# Side-chain swaps in an antibody against MsrB

The target is bacterial peptide methionine sulfoxide reductase MsrB.

Target sequence: MQDPRKLSEEEWRNKLTPLQFNVLRQKGTERPFTGQYNDYFVEGVYHCAGCNVALFRSDTKFESGCGWPSFFEPAAKGSIEYKKDYSFGMIRIEVLCANCGGHLGHVFDDGPEPTGKRYCINSVALTFSPDRDQDDTSPDHQ

Starting antibody Fv, numbered sequentially along each chain: VH: QVQLVQSGAEVKKPGASVKVSCKASGYSFTLSFINWVRQAPGQGLEWMGEILVQFGTTYYDEKFQGRVTMTRDTSISTAYMELSRLRSDDTAVYYCARQELGPLSSMLYWGQGTTVTVSS VL: DIQMTQSPSFLSASVGDRVTITCRASQSIKGYLAWYQQKPEKAPKRLIYKISILQSGVPSRFSGSGSGTEFTLTISSLQPEDFATYYCQQDYDDSTTFGQGTKLEIK

Folding the sequences together gives this model.
């Protein structure tokens, strides 16, 4: 797989869990307060569950009370694509993985400094790589 | 309060380009669209396109695709609309208008308009 | 492409009259309808959004109604300052379309 934008819907369905497919490819939303990363503050990098590119860093994650993982800034400029979303009788800004087009969530203006932005992201659209080595011989013991 | 102030009137020859500016005060970093709407003499309002100011994403009406370019400079809170290969029927008043997100789904704040005359 | 057809194109009425302007969409626009007033040589001013929600500062004699593909703007008791052209607008999906306009003249 060299270009995730060229995968068929069938190929995505075979690659992803049903819940991942529903969110990333069908614009579904996980139920609030149920996602793996909602109350998760381990140091590391969050990746697209579809194509594994880096999307958010843990040092931009914050508690928002909204029921989904919230970040004030993406990992890199250009990692996120933005689109108008007309659902629910309002206009919001959908955020997508710029590499594969997977639906991630929405961005709002009610976030903290330094950006004032809240990227409200479905946990199931993300995977996580901790910064620390996960080897049992890790030197972090006293 | 939001205010939109547009650049001054322009007179152009057929085949030239025009770039109209729209400077906003009273907002920074908020998510919003700047829409561009024109009105030929004695005619109705015609939507040309819009730009998501924070991120630079654009949507153009099909009839202007390939001739219009919408940009912004967030450091000076200014949006731009450039229309190329001008024709006499591009003579119009060009408005910028701010559309906010959420339940406020239409254009609340409008600039004063910029008259563009393409010589006949 | 969603067409907005506005009627009448021209309307003459007296102060105190009840005035109704109609706008029809070529397909359902899911409530994304606004009304604008434009006076000569001025930018349009939003009166109503989401079919029936009155913009703050707009007199209560203005009202909007409708559903599906047919919408109305009503002025319950016409005042001299209501001389203007009125436009409906849809903002559904990635496109925006205005009606052709209704010029309202006060006798």
């Amino acid at each position: 797989m060299q270009d995730p934008r060229k995968l068929s819907e069938e190929e995505w369905r075979n690659k992803l869990t049903p819940l991942q497919f529903n969110v990333l490819r069908q614009k579904g939303t996980e139920r609030p307060f149920t996602g793996q990363y909602n109350d998760y503050f381990v140091e590391g990098v969050y990746h697209c569950a579809g194509c594994n590119v880096a999307l958010f860093r843990s040092d931009t994650k914050f508690e928002s009370g909204c029921g989904w993982p919230s970040f004030f800034e993406p990992a890199a400029k250009g990692s996120i694509e933005y689109k108008k979303d007309y659902s629910f009788g309002m206009i919001r800004i959908e955020v997508l993985c710029a590499n594969c087009g997977g639906h991630l969530g929405h961005v709002f203006d009610d976030g903290p400094e330094p950006t004032g932005k809240r990227y409200c992201i479905n946990s199931v659209a993300l995977t996580f790589s901790p910064d620390r080595d996960q080897d049992d011989t890790s030197p972090d013991h006293q | 309060q939001v205010q939109l102030v547009q650049s001054g009137a322009e007179v152009k020859k057929p085949g030239a380009s025009v770039k109209v500016s729209c400077k906003a005060s009273g907002y920074s970093f908020t998510l919003s669209f700047i829409n561009w709407v024109r009105q030929a003499p004695g005619q109705g309002l015609e939507w040309m396109g819009e730009i998501l100011v924070q991120f630079g994403t654009t949507y153009y009406d099909e009839k202007f695709q390939g001739r219009v370019t919408m940009t912004r400079d967030t450091s000076i809170s200014t949006a731009y609309m450039e229309l190329s290969r001008l024709r006499s029927d591009d003579t119009a008043v060009y408005y910028c208008a701010r559309q906010e997100l959420g339940p406020l789904s239409s254009m609340l704040y409008w600039g004063q308009g910029t008259t563009v005359t393409v010589s006949s | 492409d969603i067409q907005m057809t506005q009627s009448p194109s021209f309307l003459s009425a007296s102060v105190g009259d009840r005035v109704t302007i109609t706008c029809r969409a070529s397909q359902s626009i899911k409530g994304y309808l606004a009304w604008y007033q434009q006076k000569p040589e001025k930018a349009p001013k939003r009166l109503i959004y989401k079919i029936s929600i009155l913009q703050s500062g707009v007199p209560s004699r203005f009202s909007g109604s409708g559903s599906g593909t047919e919408f109305t703007l009503t002025i319950s008791s016409l005042q001299p300052e209501d001389f203007a052209t009125y436009y409906c607008q849809q903002d559904y999906d990635d496109s925006t379309t205005f009606g052709q306009g209704t010029k309202l003249e006060i006798k």

Every structure and binding outcome here is predicted by computation, not measured.

## Heavy Phe29Arg/Gln54Asn

Is this design predicted to bind better than the starting antibody, worse, or the same?

Result: Far better. Heavy Phe29 only grazes target Lys117, whereas Arg29 hydrogen-bonds to it through the backbone and forms a salt bridge with target Glu113. The shorter heavy Asn54 gives up most of Gln54's contact with that lysine. The new charge pair probably explains the gain, though neither swap is tested alone. This design becomes the baseline.

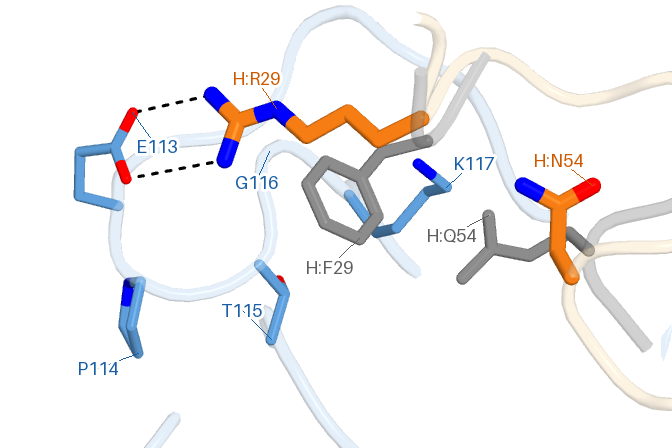
Heavy Phe29Arg/Gln54Asn beside target Glu113 and Lys117, with old side chains gray, new ones orange and target residues blue. These views use one predicted model apiece and draw its polar contacts as dashes; the text counts only contacts that most of the models share.

## Heavy Leu31Asn/Tyr59Asn

What do these swaps do to predicted binding?

Result: They weaken it. Heavy Leu31 rests against target Val107, Phe108, Asp109 and Lys117; Asn31 adds a hydrogen bond to Asp109 but loses the other partners. Heavy Asn59 drops Tyr59's hydrogen bond to the target Tyr82 backbone. Although heavy Phe55 now reaches target Val107, the new contacts apparently cannot repay these losses.

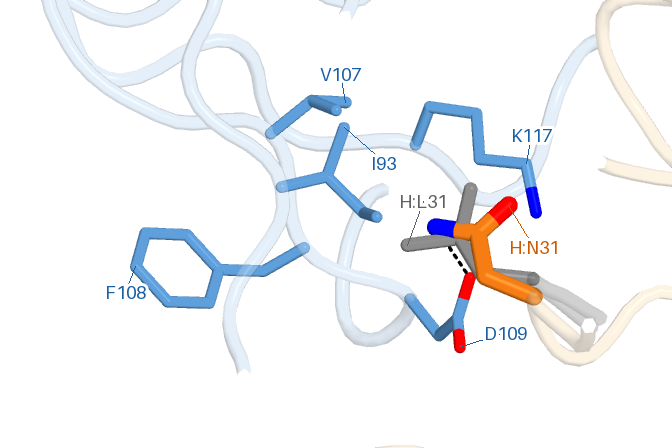
Heavy Leu31Asn near target Val107, Phe108 and Asp109.

## Heavy Arg29Ser/Phe55Val

How would you rate these swaps for binding?

Result: Very harmful, by prediction. Heavy Ser29 keeps the backbone hydrogen bond to target Lys117 but loses the salt bridge with target Glu113. Heavy Val55 touches target Tyr82, as Phe55 does. Both the missing charge and the smaller hydrophobic surface may contribute.

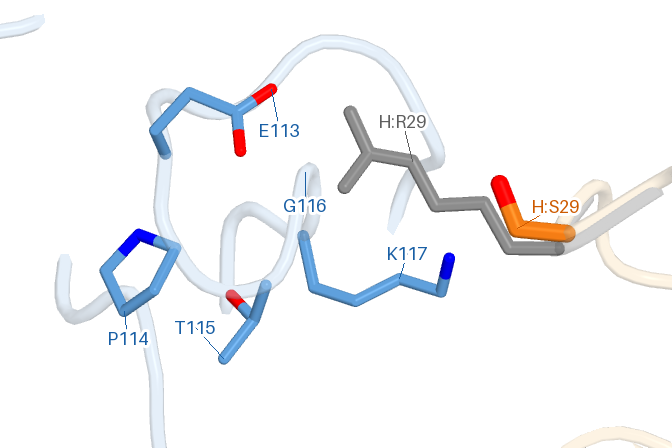
Heavy Arg29Ser beside the target loop from Glu113 to Lys117.

## Heavy Arg29Glu/Leu31Val

Is this design expected to bind better than the baseline, worse, or the same?

Result: Far worse. No reliable binding arrangement emerges, so the new contacts are unknown. Heavy Glu29 would plausibly repel target Glu113, the arginine's partner, and heavy Val31 may be too short to cover target Val107 and Phe108 as leucine does.

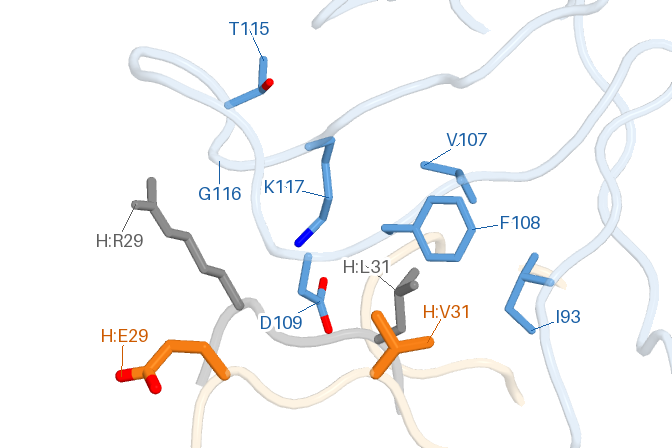
Heavy Arg29Glu/Leu31Val with target Val107, Phe108, Asp109 and Lys117.

## Heavy Leu52Phe/Leu101Phe

What do these swaps do to modelled binding?

Result: They weaken it greatly. Heavy Phe52 keeps leucine's contact with target Tyr82 but loses target Ile93, as does heavy Phe33. Heavy Phe101 retains target Ile91 and Ile93 and adds Lys84. The extra rings may crowd the hydrophobic cluster around target Ile93.

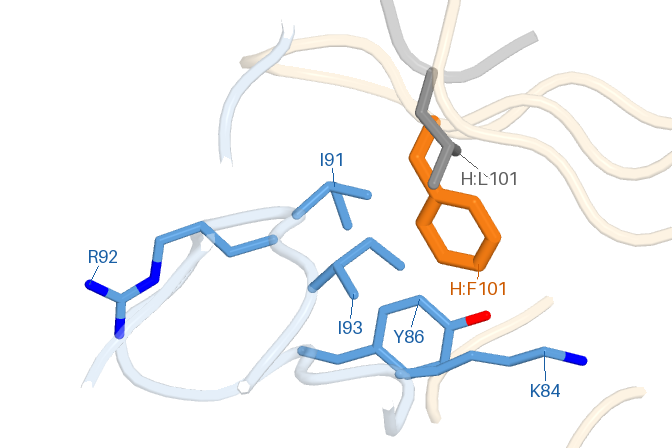
Heavy Leu101Phe near target Lys84, Ile91 and Ile93.

## Heavy Arg29His/Phe33Asn

How does this pair rate as a change to binding?

Result: Predicted to be very harmful. Heavy His29 trades the salt bridge with target Glu113 for a hydrogen bond to the target Thr115 backbone. Heavy Phe33 lies against target Lys84 and Ile93, while Asn33 merely brushes the lysine. Nearby contacts shift, and heavy Leu31 loses target Val107. Lost charge and lost packing probably both matter.

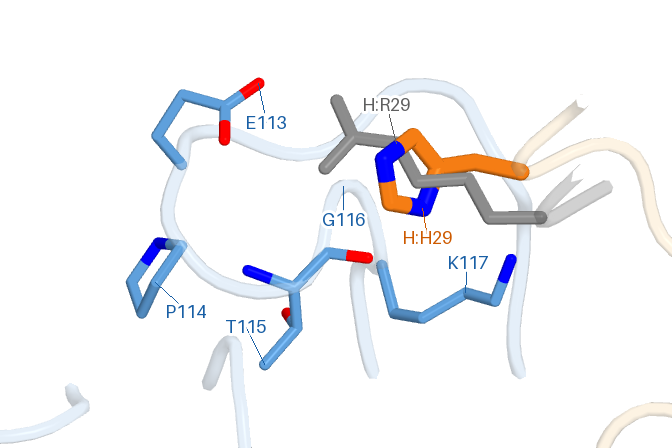
Heavy Arg29His with target Glu113, Thr115 and Lys117.

## Heavy Arg29His/Phe55Val

Is predicted binding better than the baseline's, worse, or the same?

Result: Worse. Heavy His29 keeps the backbone bond to target Lys117 without the bridge to target Glu113, and heavy Val55 still meets target Tyr82. The drop is smaller than with heavy Arg29Ser/Phe55Val, suggesting histidine replaces arginine better than serine does, though the contacts do not show why.

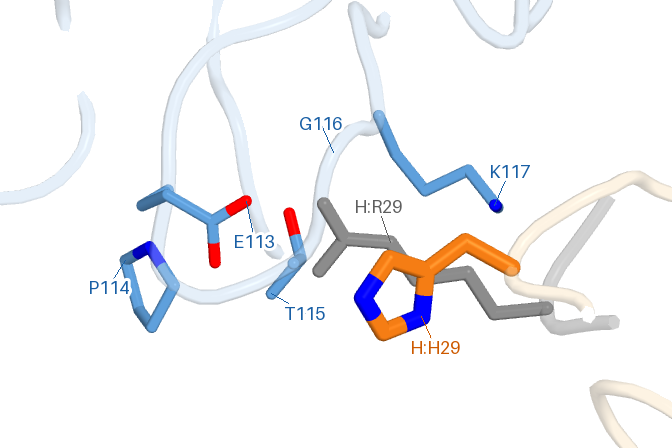
Heavy Arg29His beside target residues Glu113 through Lys117.

## Heavy Leu31Trp/Phe33Tyr

What happens to computed binding with these swaps?

Result: It weakens sharply. Both new rings keep their predecessors' packing partners, but heavy Trp31 loses the backbone hydrogen bond to target Asp109, and heavy Arg29 loses its bonds to target Glu113 and Lys117. Tryptophan's bulk may displace the heavy-chain loop, outweighing contacts gained elsewhere, although heavy Tyr33 could share the blame.

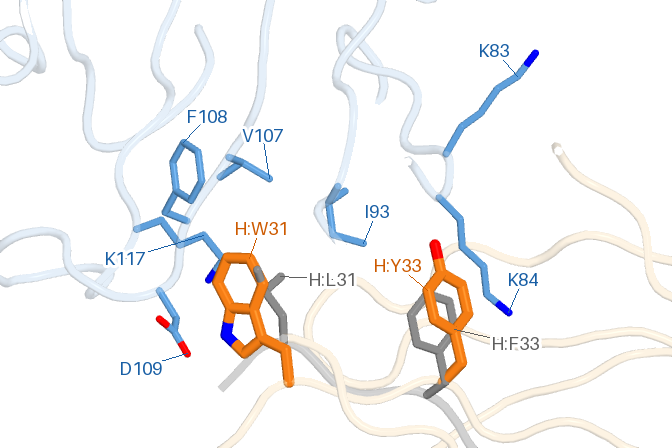
Heavy Leu31Trp/Phe33Tyr with target Lys84, Ile93, Val107 and Asp109.

## Heavy Phe33Trp/light Asp93Trp

How would you rate these tryptophans for binding?

Result: Very harmful, as modelled. Heavy Trp33 still sits against target Lys84 and Ile93, and light Trp93 preserves the backbone hydrogen bond to target Tyr86. These unchanged contacts leave the decline unexplained.

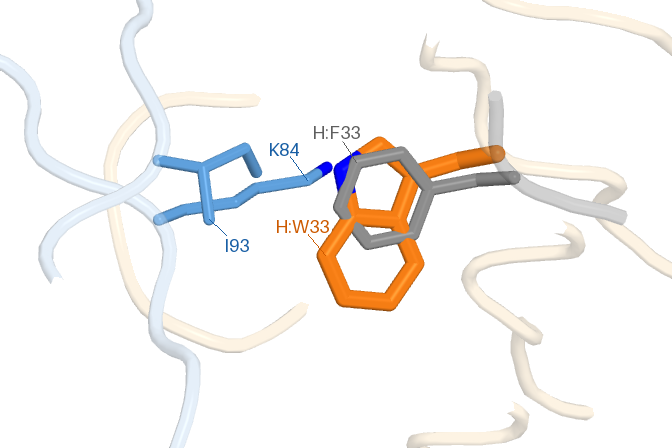
Heavy Phe33Trp beside target Lys84 and Ile93.

## Heavy Leu31Arg/Thr57Arg

Is this design predicted to bind better than the baseline, worse, or the same?

Result: Far worse. The antibody cannot be placed on the target with confidence. Heavy Arg31 brings charge to leucine's partly hydrophobic site by target Val107 and Phe108, while heavy Arg57 adds length where threonine just grazes target Tyr82. Either could disrupt the fit.

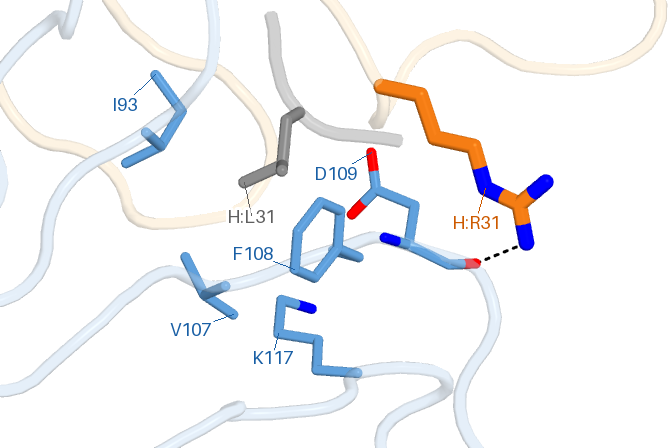
Heavy Leu31Arg with target Val107, Phe108 and Asp109.

## Heavy Phe55Pro/light Tyr32Phe

What does this pair do to predicted binding?

Result: It weakens it greatly. Heavy Pro55 still touches target Tyr82. Light Phe32, lacking the hydroxyl, loses hydrogen bonds to the backbone of target Tyr86 and Met90, but keeps its packing and adds target Gly89. Those lost bonds could matter, or proline could distort its loop.

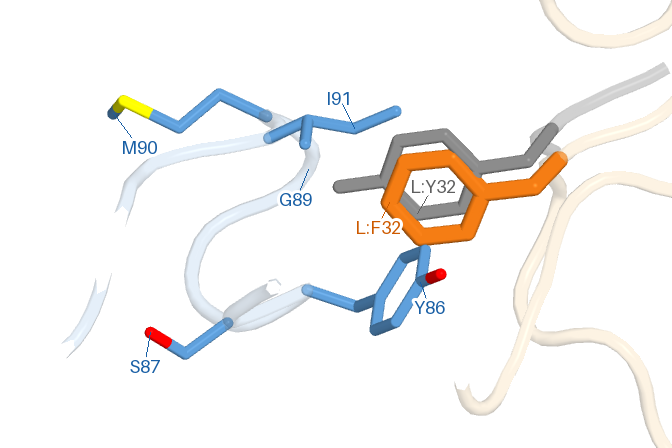
Light Tyr32Phe near target Tyr86, Gly89, Met90 and Ile91.

## Heavy Leu31Arg/Glu50Asp

How do these swaps rate for binding?

Result: Very harmful, according to the prediction, which yields no dependable complex. Heavy Arg31 again replaces the leucine that covers target Val107 and Phe108. Heavy Asp50 keeps glutamate's charge but may be too short for its salt bridge with target Lys84. The repeat casts suspicion on Arg31 without isolating it.

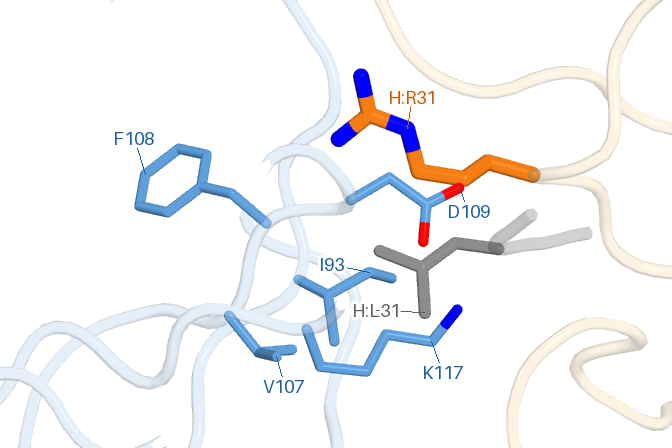
Heavy Leu31Arg with target Ile93, Val107 and Lys117.

## Heavy Leu101Tyr/light Asp93Lys

Is expected binding better than the baseline's, worse, or the same?

Result: Far worse. The modelled placement is too uncertain to read contacts from. Heavy Tyr101 may fit poorly where leucine meets target Ile91 and Ile93. Light Asp93 bonds to target Tyr86 through its backbone, so the cost of reversing its charge is unclear.

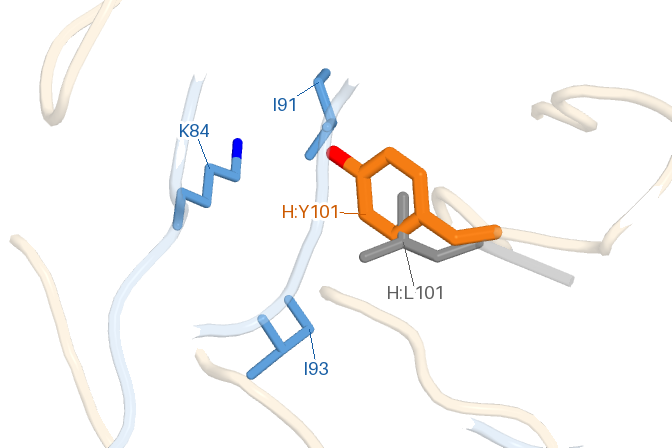
Heavy Leu101Tyr with target Lys84, Ile91 and Ile93.

## Heavy Thr30Ala/light Tyr32Phe

What do these swaps do to modelled binding?

Result: They strengthen it. Heavy Ala30 gives up most of threonine's contact with target Asp109. Light Phe32 again loses its hydrogen bonds while lying against target Tyr86, Gly89, Met90 and Ile91. Heavy Thr57 and Tyr59 gain hydrogen bonds to the backbone of target Tyr82 and Lys84, respectively, so the antibody may settle more snugly.

Neither swap earns sole credit, but heavy Pro55 now looks the likelier culprit in the earlier design with light Phe32. Both swaps join the baseline.

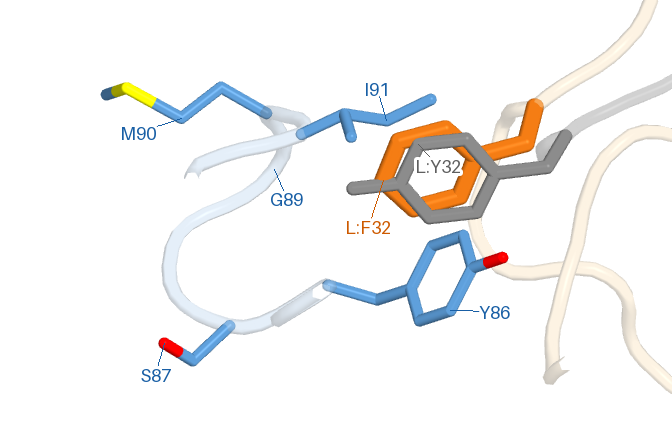
Light Tyr32Phe beside target Tyr86, Gly89, Met90 and Ile91.

## Heavy Leu31Ile/Gln99Met

How would you rate this pair against the baseline?

Result: Most likely neutral for predicted binding. Heavy Ile31 preserves leucine's contacts and adds target Ile93, while heavy Phe55 gains target Val107. Heavy Met99 only brushes target Lys84, and Gln99 has no lasting contact in the baseline. The additions bring no clear benefit, so the baseline stays.

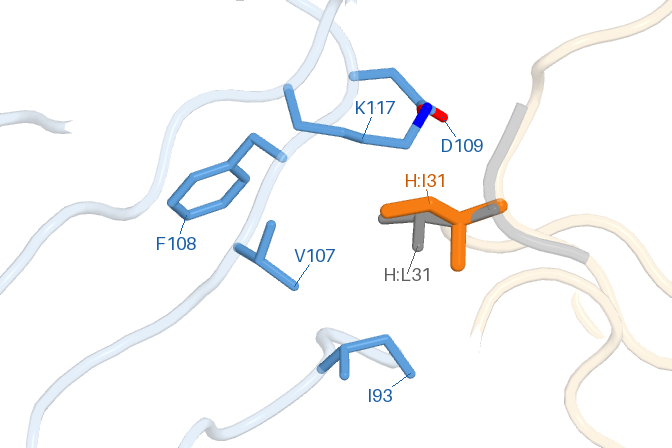
Heavy Leu31Ile near target Ile93, Val107 and Phe108.

## Heavy Leu31Ile/light Ile29Val

Is this design predicted to bind better than the baseline, worse, or the same?

Result: About the same. Heavy Ile31 again adds target Ile93, and light residue 29 makes no consistent target contact in either form. Isoleucine seems to stand in for leucine, matching its size and hydrophobicity. Neither swap is kept.

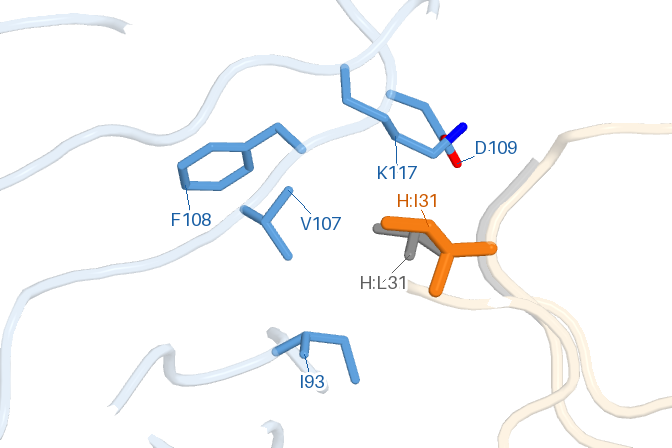
Heavy Leu31Ile with target Ile93, Asp109 and Lys117.

## The resulting antibody

The best design carries heavy Phe29Arg/Thr30Ala/Gln54Asn and light Tyr32Phe. It is predicted to bind far better than the starting antibody, with moderate confidence in its interface.

Final sequence: VH: QVQLVQSGAEVKKPGASVKVSCKASGYSRALSFINWVRQAPGQGLEWMGEILVNFGTTYYDEKFQGRVTMTRDTSISTAYMELSRLRSDDTAVYYCARQELGPLSSMLYWGQGTTVTVSS VL: DIQMTQSPSFLSASVGDRVTITCRASQSIKGFLAWYQQKPEKAPKRLIYKISILQSGVPSRFSGSGSGTEFTLTISSLQPEDFATYYCQQDYDDSTTFGQGTKLEIK

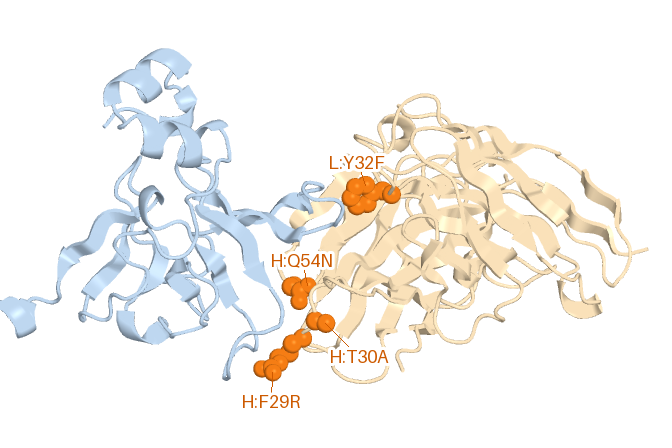
The whole complex, with the target pale blue, the antibody pale orange and the swapped side chains as orange spheres.

## What MsrB wants from a binder

The predictions favor a long, positive arginine at heavy 29, facing target Glu113, and leucine or isoleucine at heavy 31, against target Val107 and Phe108. They also favor keeping hydrophobic heavy Phe33, Leu52 and Leu101 around target Ile93, with aromatic rings at heavy 55 for target Tyr82 and light 32 for the target's Tyr86 to Ile91 loop. Acidic heavy Glu50 and light Asp91 pair with target Lys84, though neither is tested alone.

Designs fare worse in the predictions when they remove heavy Arg29, put polar, charged or bulky residues at heavy 31, replace heavy Phe55 with valine or proline, or enlarge the side chains around target Ile93. Because the swaps come in pairs, each single-position preference remains an inference.